The target is PTP-2 from Alphabaculovirus.

Target sequence: MDNSSDSNNNFLRLSNGNLVNVTQILNNLYLGGIIYNWDDFKVFVQDKNINAIVSIWDDSMINVTNLGLLPEDYLYVYIHDNQSANIMQYFDLLYNFIKRKMDEGKNVYVHCHAGISRSATIVVYFIMKYCEISLSEAYQLVLDKREIRPNQSFLLQLHMAESQMEF

Starting nanobody (VHH), numbered sequentially along the chain: EVQLVESGGGVVQPGRSLRLSCAASGFTISDYSMHWVRQAPGKGLEWIGNIDTRGSTYYNPSLKSLVTISRDDSTNTLYLQMNSLRAEDTAIYYCARLDSDTEGQVPKPYWGKGTLVTVSS

This is the structural model for those sequences.
Amino acid sequence: MDNSSDSNNNFLRLSNGNLVNVTQILNNLYLGGIIYNWDDFKVFVQDKNINAIVSIWDDSMINVTNLGLLPEDYLYVYIHDNQSANIMQYFDLLYNFIKRKMDEGKNVYVHCHAGISRSATIVVYFIMKYCEISLSEAYQLVLDKREIRPNQSFLLQLHMAESQMEF
Amino acid sequence: EVQLVESGGGVVQPGRSLRLSCAASGFTISDYSMHWVRQAPGKGLEWIGNIDTRGSTYYNPSLKSLVTISRDDSTNTLYLQMNSLRAEDTAIYYCARLDSDTEGQVPKPYWGKGTLVTVSS
Repeated sequence: MDNSSDSNNNFLRLSNGNLVNVTQILNNLYLGGIIYNWDDFKVFVQDKNINAIVSIWDDSMINVTNLGLLPEDYLYVYIHDNQSANIMQYFDLLYNFIKRKMDEGKNVYVHCHAGISRSATIVVYFIMKYCEISLSEAYQLVLDKREIRPNQSFLLQLHMAESQMEF
Repeated sequence: EVQLVESGGGVVQPGRSLRLSCAASGFTISDYSMHWVRQAPGKGLEWIGNIDTRGSTYYNPSLKSLVTISRDDSTNTLYLQMNSLRAEDTAIYYCARLDSDTEGQVPKPYWGKGTLVTVSS
């Protein structure tokens, strides 16, 4: 576990001393923004034994083979971070991928550009379904570790997903 | 006591237009993000779009060309205009208020009871 001396919950200190916009949410699950410095990305992957990556953003795929990952351990979803995006259509696809990789004993990194809206929405959904807890509880669990602010339509889409779950 | 009452549903022929209303009471609609959602028979909920506190509108890309959301602050009413209706637009249509004020908690929604739109010849 990275013991950052700062009160900033959105950053993880790497073994090389650099900070990346990443937070550990569960033992096998990391949430963050893109790591543009390739050397830092490699150190993050090594430090945390990242074996699967999910990109949920409106930029290009990342080259995960240059990080030592297999193509089957990478999932890319193209989506804008704006209120017009239909993120809910991807909830089950992304849930199933993340759960499968965790069941395989892999550590999963879920990211978008800033790690506050698109990827945060998916991680909150994952925790709600995986832990079988309310949206309020899942949101609080993530918020206790990392500042997040999904856009208003994503927040409603999370509520819509919760309402369709059995209680 | 927050209330949302949808109206304007009914049976309509394909290709026609329909405007749904959502009358709000117990709060001022311009203070909240207001949403439209639908549920087709046998399907899950589908987000249609919203209008935020600034009056900006956002739409599900799959529906963007078919719908328009507006509100009338003087009557405290939210509207959904639907054009070129198709059989797949048959659904129960709900309006929802999403709270904007979050103090470390997920904003809570308030749902209307829905109004049924049936697109049939």

All structures here are computed, and every statement about binding comes from assessing those predicted interfaces, not from measurement.

## Ser33Asp and Gly104Glu

What happens when Ser33Asp and Gly104Glu add two acidic side chains to the binder? Ser33, in CDR1, rests against target Gln152, while Gly104, in CDR3, grazes target Gln140 and Leu143.

The variant is a far poorer predicted binder than the start, which remains the working design. It cannot be placed reliably on the target. Burying a charge beside Gln152 may be costly, but either replacement could be responsible.

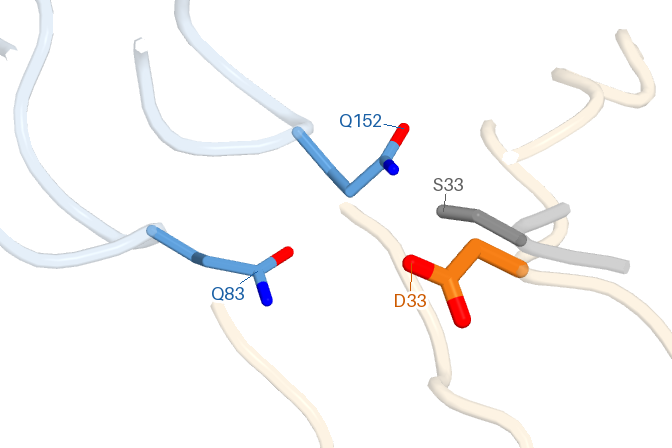
Ser33Asp near target Gln83 and Gln152, with the old side chain in gray, the new one in orange and target residues in blue. Dashes in these pictures mark polar contacts in a single prediction; the text goes by what most predictions agree on, which may be fewer bonds.

## Gly104Tyr and Val106Met

How does CDR3 respond to the larger side chains of Gly104Tyr and Val106Met? Gly104 lies at the fringe of the interface, and Val106 sits against target Leu135, Ser136 and Tyr139.

Predicted binding is improved, and this becomes the working design. Met106 keeps target Leu135 and Tyr139, gives up Ser136 and reaches Leu155, Leu158 and His159. Tyr104 only brushes target Gln140 and Leu143. A flexible methionine may cover more of this largely nonpolar patch, though the gain belongs to the pair.

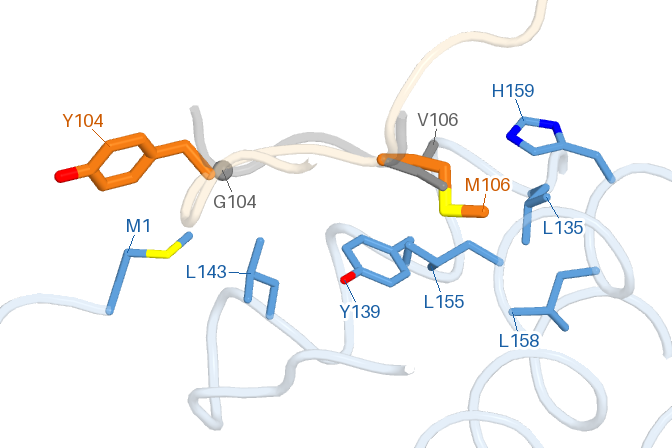
Val106Met and Gly104Tyr, with target residues including Leu135, Tyr139, Leu143, Leu155, Leu158 and His159.

## Thr102Ser, Glu103Pro and Met106Val

What follows from combining Thr102Ser, Glu103Pro and Met106Val in CDR3? Thr102 has no consistent partner, Glu103 forms a salt bridge with target Arg149, and Met106 covers the patch around target Tyr139 and Leu155.

This variant ranks better, and all three replacements are carried forward. Ser102 still lacks a steady contact, Pro103 skims target Leu143 and Arg149, and Val106 meets target Leu135, Ser136, Tyr139 and His159. The salt bridge is gone, but binder Asp101 now lies against target Arg149 and hydrogen-bonds to Gln152. Proline may stiffen the loop in a shape that presents Asp101, although its effect is not isolated.

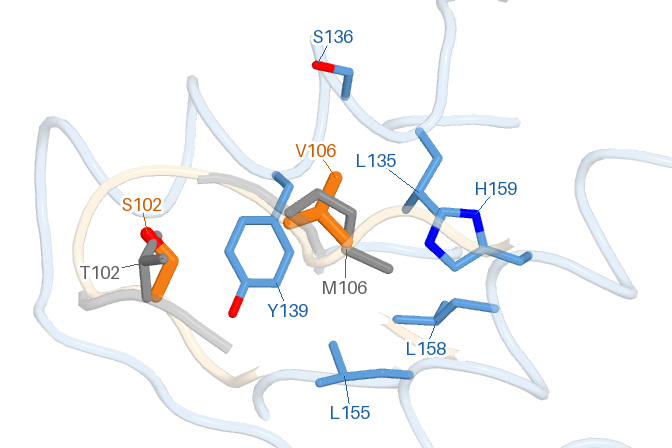
Met106Val and Thr102Ser, with target Leu135, Ser136, Tyr139, Leu155, Leu158 and His159.

## His35Thr

Binder His35, in CDR1, leans on target Leu156. What does His35Thr do?

The modelled interaction gets much weaker, and histidine stays. No dependable bound arrangement emerges. Threonine is shorter and branches close to the backbone, so it may fit poorly into the space the flat ring fills.

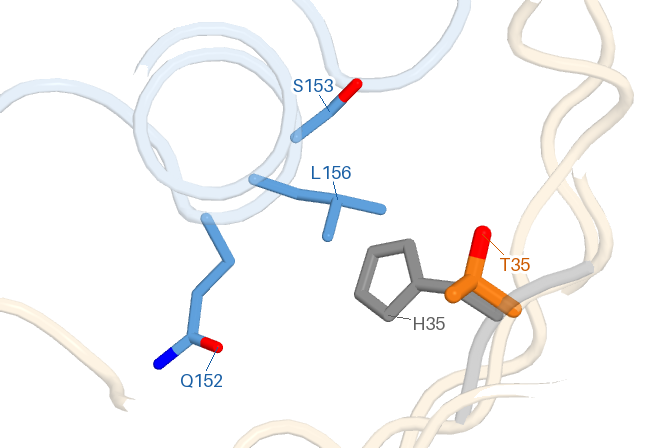
His35Thr beside target Gln152, Ser153 and Leu156.

## His35Met, Tyr104Gln and Pro109Ser

How do His35Met, Tyr104Gln and Pro109Ser fare together? His35 contacts target Leu156, Tyr104 brushes target Gln140 and Leu143, and Pro109, in CDR3, lies against target His159.

They rank far worse, so none is kept. With the binder's placement uncertain, no new contacts can be read. Three rings disappear at once, and the loss cannot be assigned to any one of them.

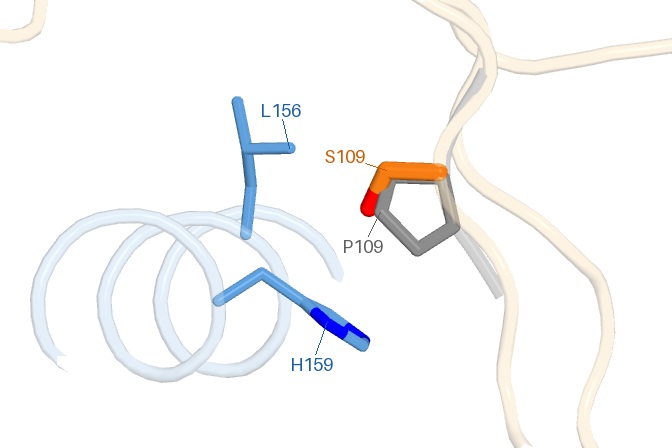
Pro109Ser near target Leu156 and His159, with the variant laid onto the earlier design's pose.

## Pro109Ala

What is the effect of Pro109Ala alone, where the binder's proline ring meets target His159?

The result is a better predicted binder and the new working design. Ala109 keeps the His159 contact, while binder Val106 loses its own contact with that residue. A methyl group appears to be enough here, and releasing proline's backbone constraint may let CDR3 settle more comfortably. The contacts alone do not explain the gain.

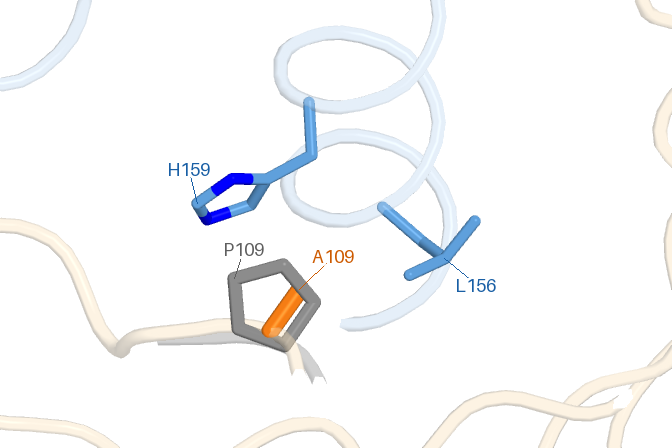
Pro109Ala next to target Leu156 and His159.

## Leu98His

Binder Leu98, early in CDR3, nestles against target Gln152 and Leu155. How does Leu98His compare?

Predicted binding is sharply reduced, and leucine is retained. The variant has no trustworthy position on the target. A rigid, polar ring probably suits the surface of Leu155 less well than a hydrocarbon side chain, and its nitrogens may lack hydrogen-bond partners.

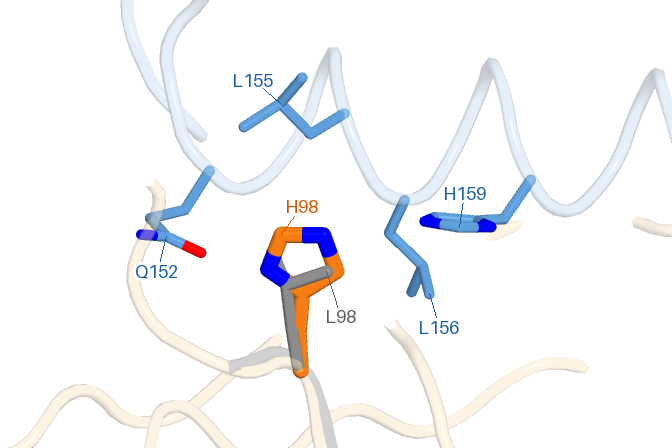
Leu98His among target Gln152, Leu155, Leu156 and His159.

## Leu98Trp, Val106Leu and Ala109Asn

What comes of enlarging three CDR3 side chains through Leu98Trp, Val106Leu and Ala109Asn? On the target, Leu98 contacts Gln152 and Leu155, Val106 contacts Leu135, Ser136 and Tyr139, and Ala109 contacts His159.

The combination ranks far worse and is dropped. Its binding geometry is unresolved. Crowding is a plausible cause, but it could arise at any of the three sites.

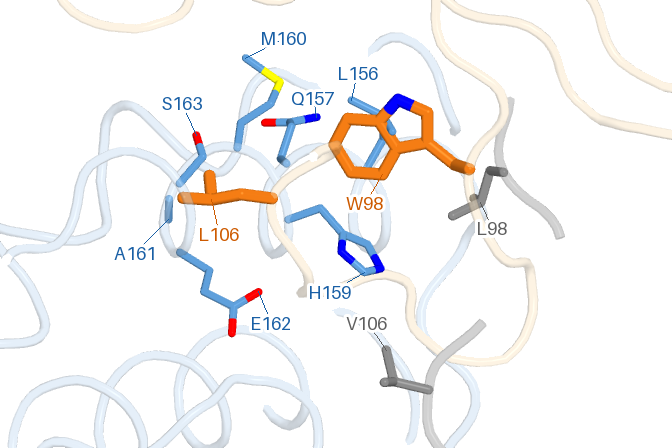
Val106Leu and Leu98Trp, overlaid on the earlier design's pose, with target residues including Leu156, His159, Met160 and Ser163.

## Pro107Asn and Ala109Asn

How does the binder take Pro107Asn with Ala109Asn? In CDR3, Pro107 rests on target Leu155 and makes a backbone hydrogen bond to target His159, which Ala109 also touches.

This is a much poorer predicted binder, leaving the working design as it was. No convincing complex is obtained. Polar amides may be poor substitutes for compact nonpolar side chains here, and the loop may also miss the rigidity of Pro107.

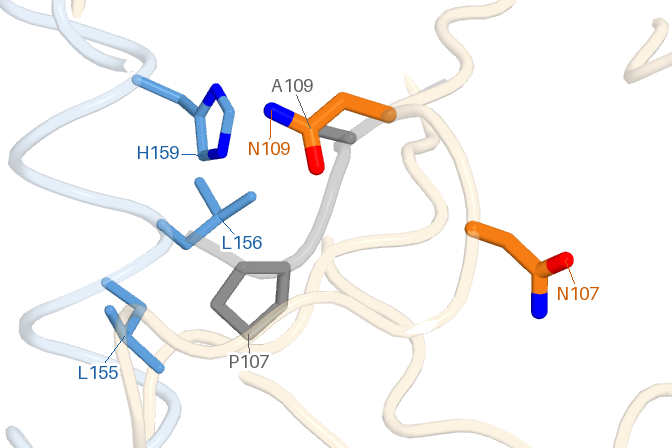
Ala109Asn and Pro107Asn near target Leu155, Leu156 and His159, with the variant superimposed on the earlier design's pose.

## Ala109His

Binder Ala109 offers just a methyl group to target His159. What changes with Ala109His?

The modelled interaction becomes far weaker, so alanine stays. The prediction does not settle on a reliable placement. Since proline is accommodated and alanine ranks better still, this site probably has little room for a larger polar ring.

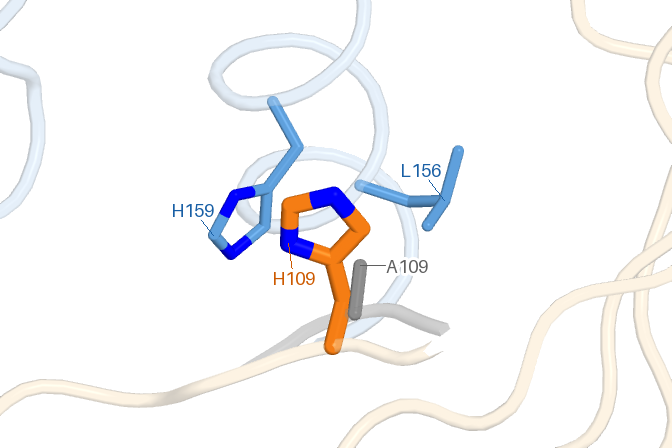
Ala109His alongside target Leu156 and His159.

## Lys108Ser

What does Lys108Ser do to a CDR3 position that only grazes target His159?

Predicted binding is essentially unchanged, and the working design keeps lysine. Ser108 makes the same glancing contact. Neither the length nor the positive charge of lysine seems to contribute much, even though both its neighbors engage the target.

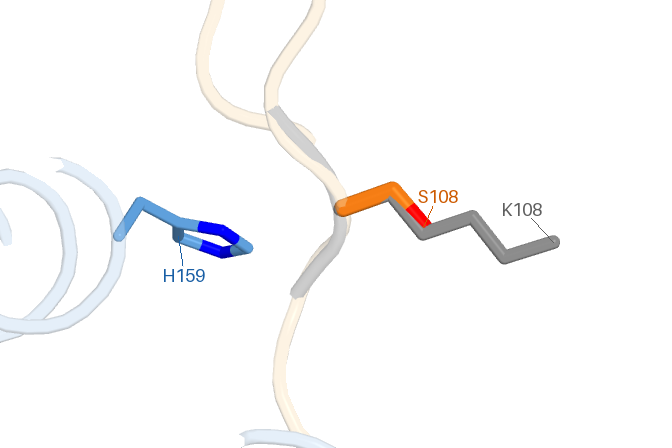
Lys108Ser with target His159.

## Pro107Trp

How does Pro107Trp fare, given that this binder proline sits on target Leu155 and hydrogen-bonds through its backbone to target His159?

It ranks far worse and is not adopted. Trp107 loses both interactions and merely brushes His159. Elsewhere, binder Leu45 loses its backbone hydrogen bond to target Gln164, binder Trp47 leaves target Gln157, and binder Asp101 no longer lies against target Arg149. These scattered losses suggest that the bulky ring, or the missing proline constraint, shifts how the whole nanobody sits.

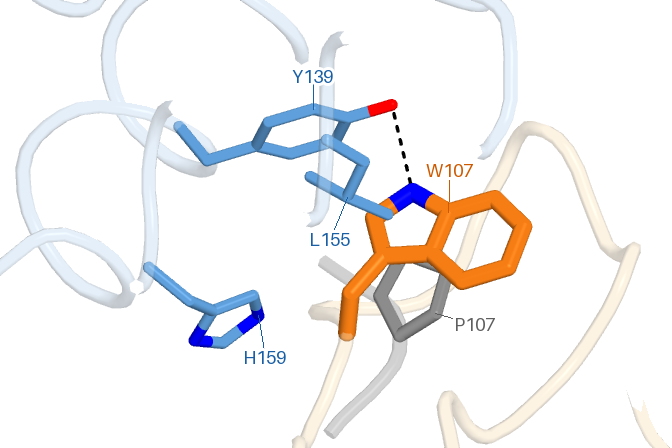
Pro107Trp near target Tyr139, Leu155 and His159.

## Asp52Ser and Leu98Gly

What happens when Asp52Ser and Leu98Gly trim two binder side chains? Asp52, in CDR2, lightly touches target Gln83, while Leu98 fits against target Gln152 and Leu155.

Predicted binding is greatly reduced, and neither replacement is kept. Ser52 has no stable contact, and Gly98 only skims Gln152. New contacts join binder Trp47 to target Leu156 and binder Pro61 to target Ser84, and the backbone of binder Asp99 hydrogen-bonds to Gln152. However, binder Trp47, Asp101 and Val106 lose their packing against target Gln157, Arg149 and Leu135, respectively. Removing leucine may leave a gap that this rearrangement cannot offset, though Asp52Ser could contribute.

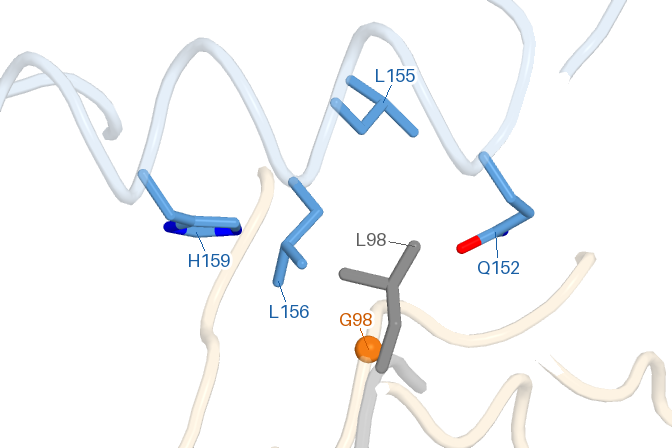
Leu98Gly with target Gln152, Leu155, Leu156 and His159.

## His35Gln, Tyr59Trp and Val106Thr

What is the result of altering every CDR with His35Gln, Tyr59Trp and Val106Thr? His35 meets target Leu156, the backbone of Tyr59 in CDR2 hydrogen-bonds to target Ser84, and Val106 contacts target Leu135, Ser136 and Tyr139.

A far poorer predicted binder results, and it is set aside. Its orientation on the target is too uncertain to interpret. Threonine puts a hydroxyl where valine faces a mostly nonpolar patch, which may be unfavorable, but the other replacements could matter as much.

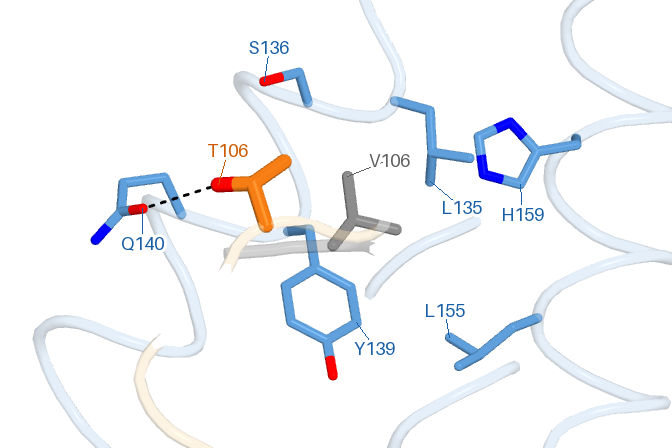
Val106Thr with target Leu135, Ser136, Tyr139, Gln140, Leu155 and His159.

## Val106Ile

Binder Val106 sits against target Leu135, Ser136 and Tyr139. What does the extra carbon of Val106Ile do?

The variant ranks about the same, so valine remains. Ile106 keeps those partners and adds target Leu155 and His159, while binder Trp111 also reaches His159. The patch seems to accept a slightly larger aliphatic group, but additional contacts need not mean stronger predicted binding.

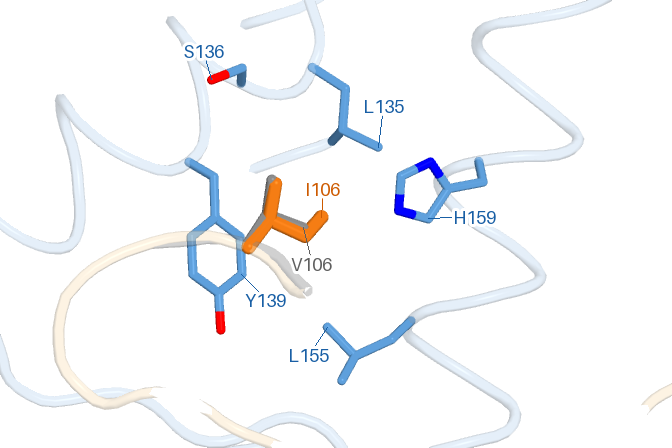
Val106Ile among target Leu135, Ser136, Tyr139, Leu155 and His159.

## Val106Trp

What about Val106Trp, which brings an aromatic side chain to valine's place against target Leu135, Ser136 and Tyr139?

The modelled interaction gets much weaker, and the working design keeps valine. Trp106 touches the same target residues as isoleucine does, while binder Trp47 loses target Gln157. The contacts explain little of so large a drop. The broad, rigid ring may strain the fit in a way that isoleucine and flexible methionine avoid.

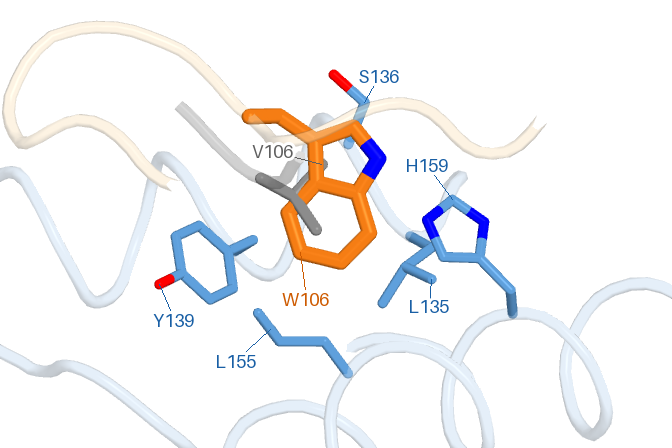
Val106Trp beside target Leu135, Ser136, Tyr139, Leu155 and His159.

## His35Asn

How does His35Asn affect the CDR1 site where histidine leans on target Leu156?

Predicted binding holds roughly level, and histidine is retained. Asn35 preserves the Leu156 contact. Binder Trp47 gains target Leu156 and loses Gln157, and binder Leu98 loses target Leu155. Asparagine's flat amide may mimic part of the histidine ring, as threonine cannot. Losing the Gln157 contact is evidently not always costly.

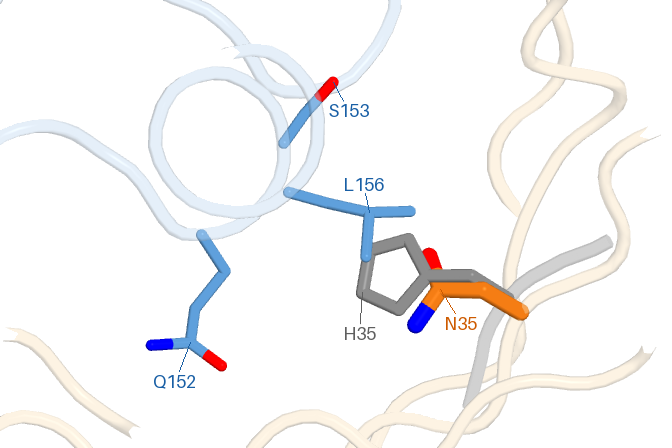
His35Asn near target Gln152, Ser153 and Leu156.

## The final design and what the predictions favor

The best design overall is the working design reached with Pro109Ala. It carries Thr102Ser, Glu103Pro, Gly104Tyr and Pro109Ala, with position 106 back at valine. It ranks far better than the start, and its interface is predicted with confidence.

Final sequence: EVQLVESGGGVVQPGRSLRLSCAASGFTISDYSMHWVRQAPGKGLEWIGNIDTRGSTYYNPSLKSLVTISRDDSTNTLYLQMNSLRAEDTAIYYCARLDSDSPYQVPKAYWGKGTLVTVSS

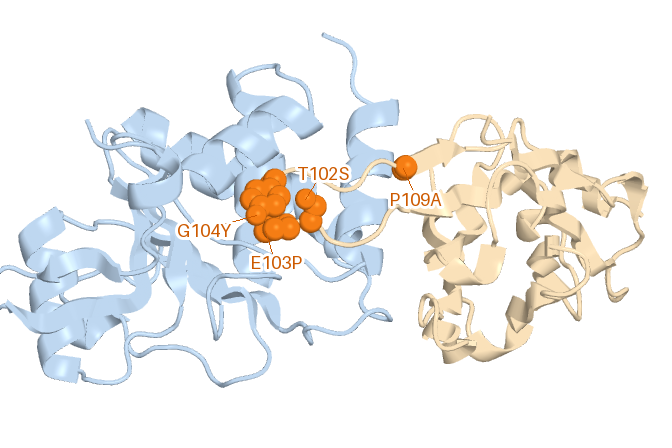
The whole final complex, with the target in pale blue, the binder in pale orange and side chains that differ from the start as orange spheres.

The modelled interface relies on both framework and loops. Binder framework residues Val37, Leu45, Trp47 and Trp111 gather around target Met160, on a helical surface. In CDR2, Asn50 and Tyr58 engage target Gln83, and the Tyr59 backbone bonds to target Ser84. None of these binder residues is replaced alone, so their preferences remain open.

In CDR3, the predictions favor compact nonpolar side chains: leucine at 98 against target Gln152 and Leu155, valine or isoleucine at 106 against target Leu135 and Tyr139, proline at 107 against target Leu155, and alanine at 109 against target His159. They also favor the loop containing Ser102, Pro103 and Tyr104, in which binder Asp101 reaches target Arg149 and Gln152, although the individual contributions are unresolved. Binder position 35 accepts histidine or asparagine against target Leu156, and position 108 accepts lysine or serine.

The predictions argue against tryptophan at 106 or 107, histidine at 98 or 109, and threonine at 35. Glycine at 98 and acidic residues at 33 and 104 are suspect, but appear only in combined variants. Overall, the predictions favor side chains that fit closely against the target's helices over added bulk.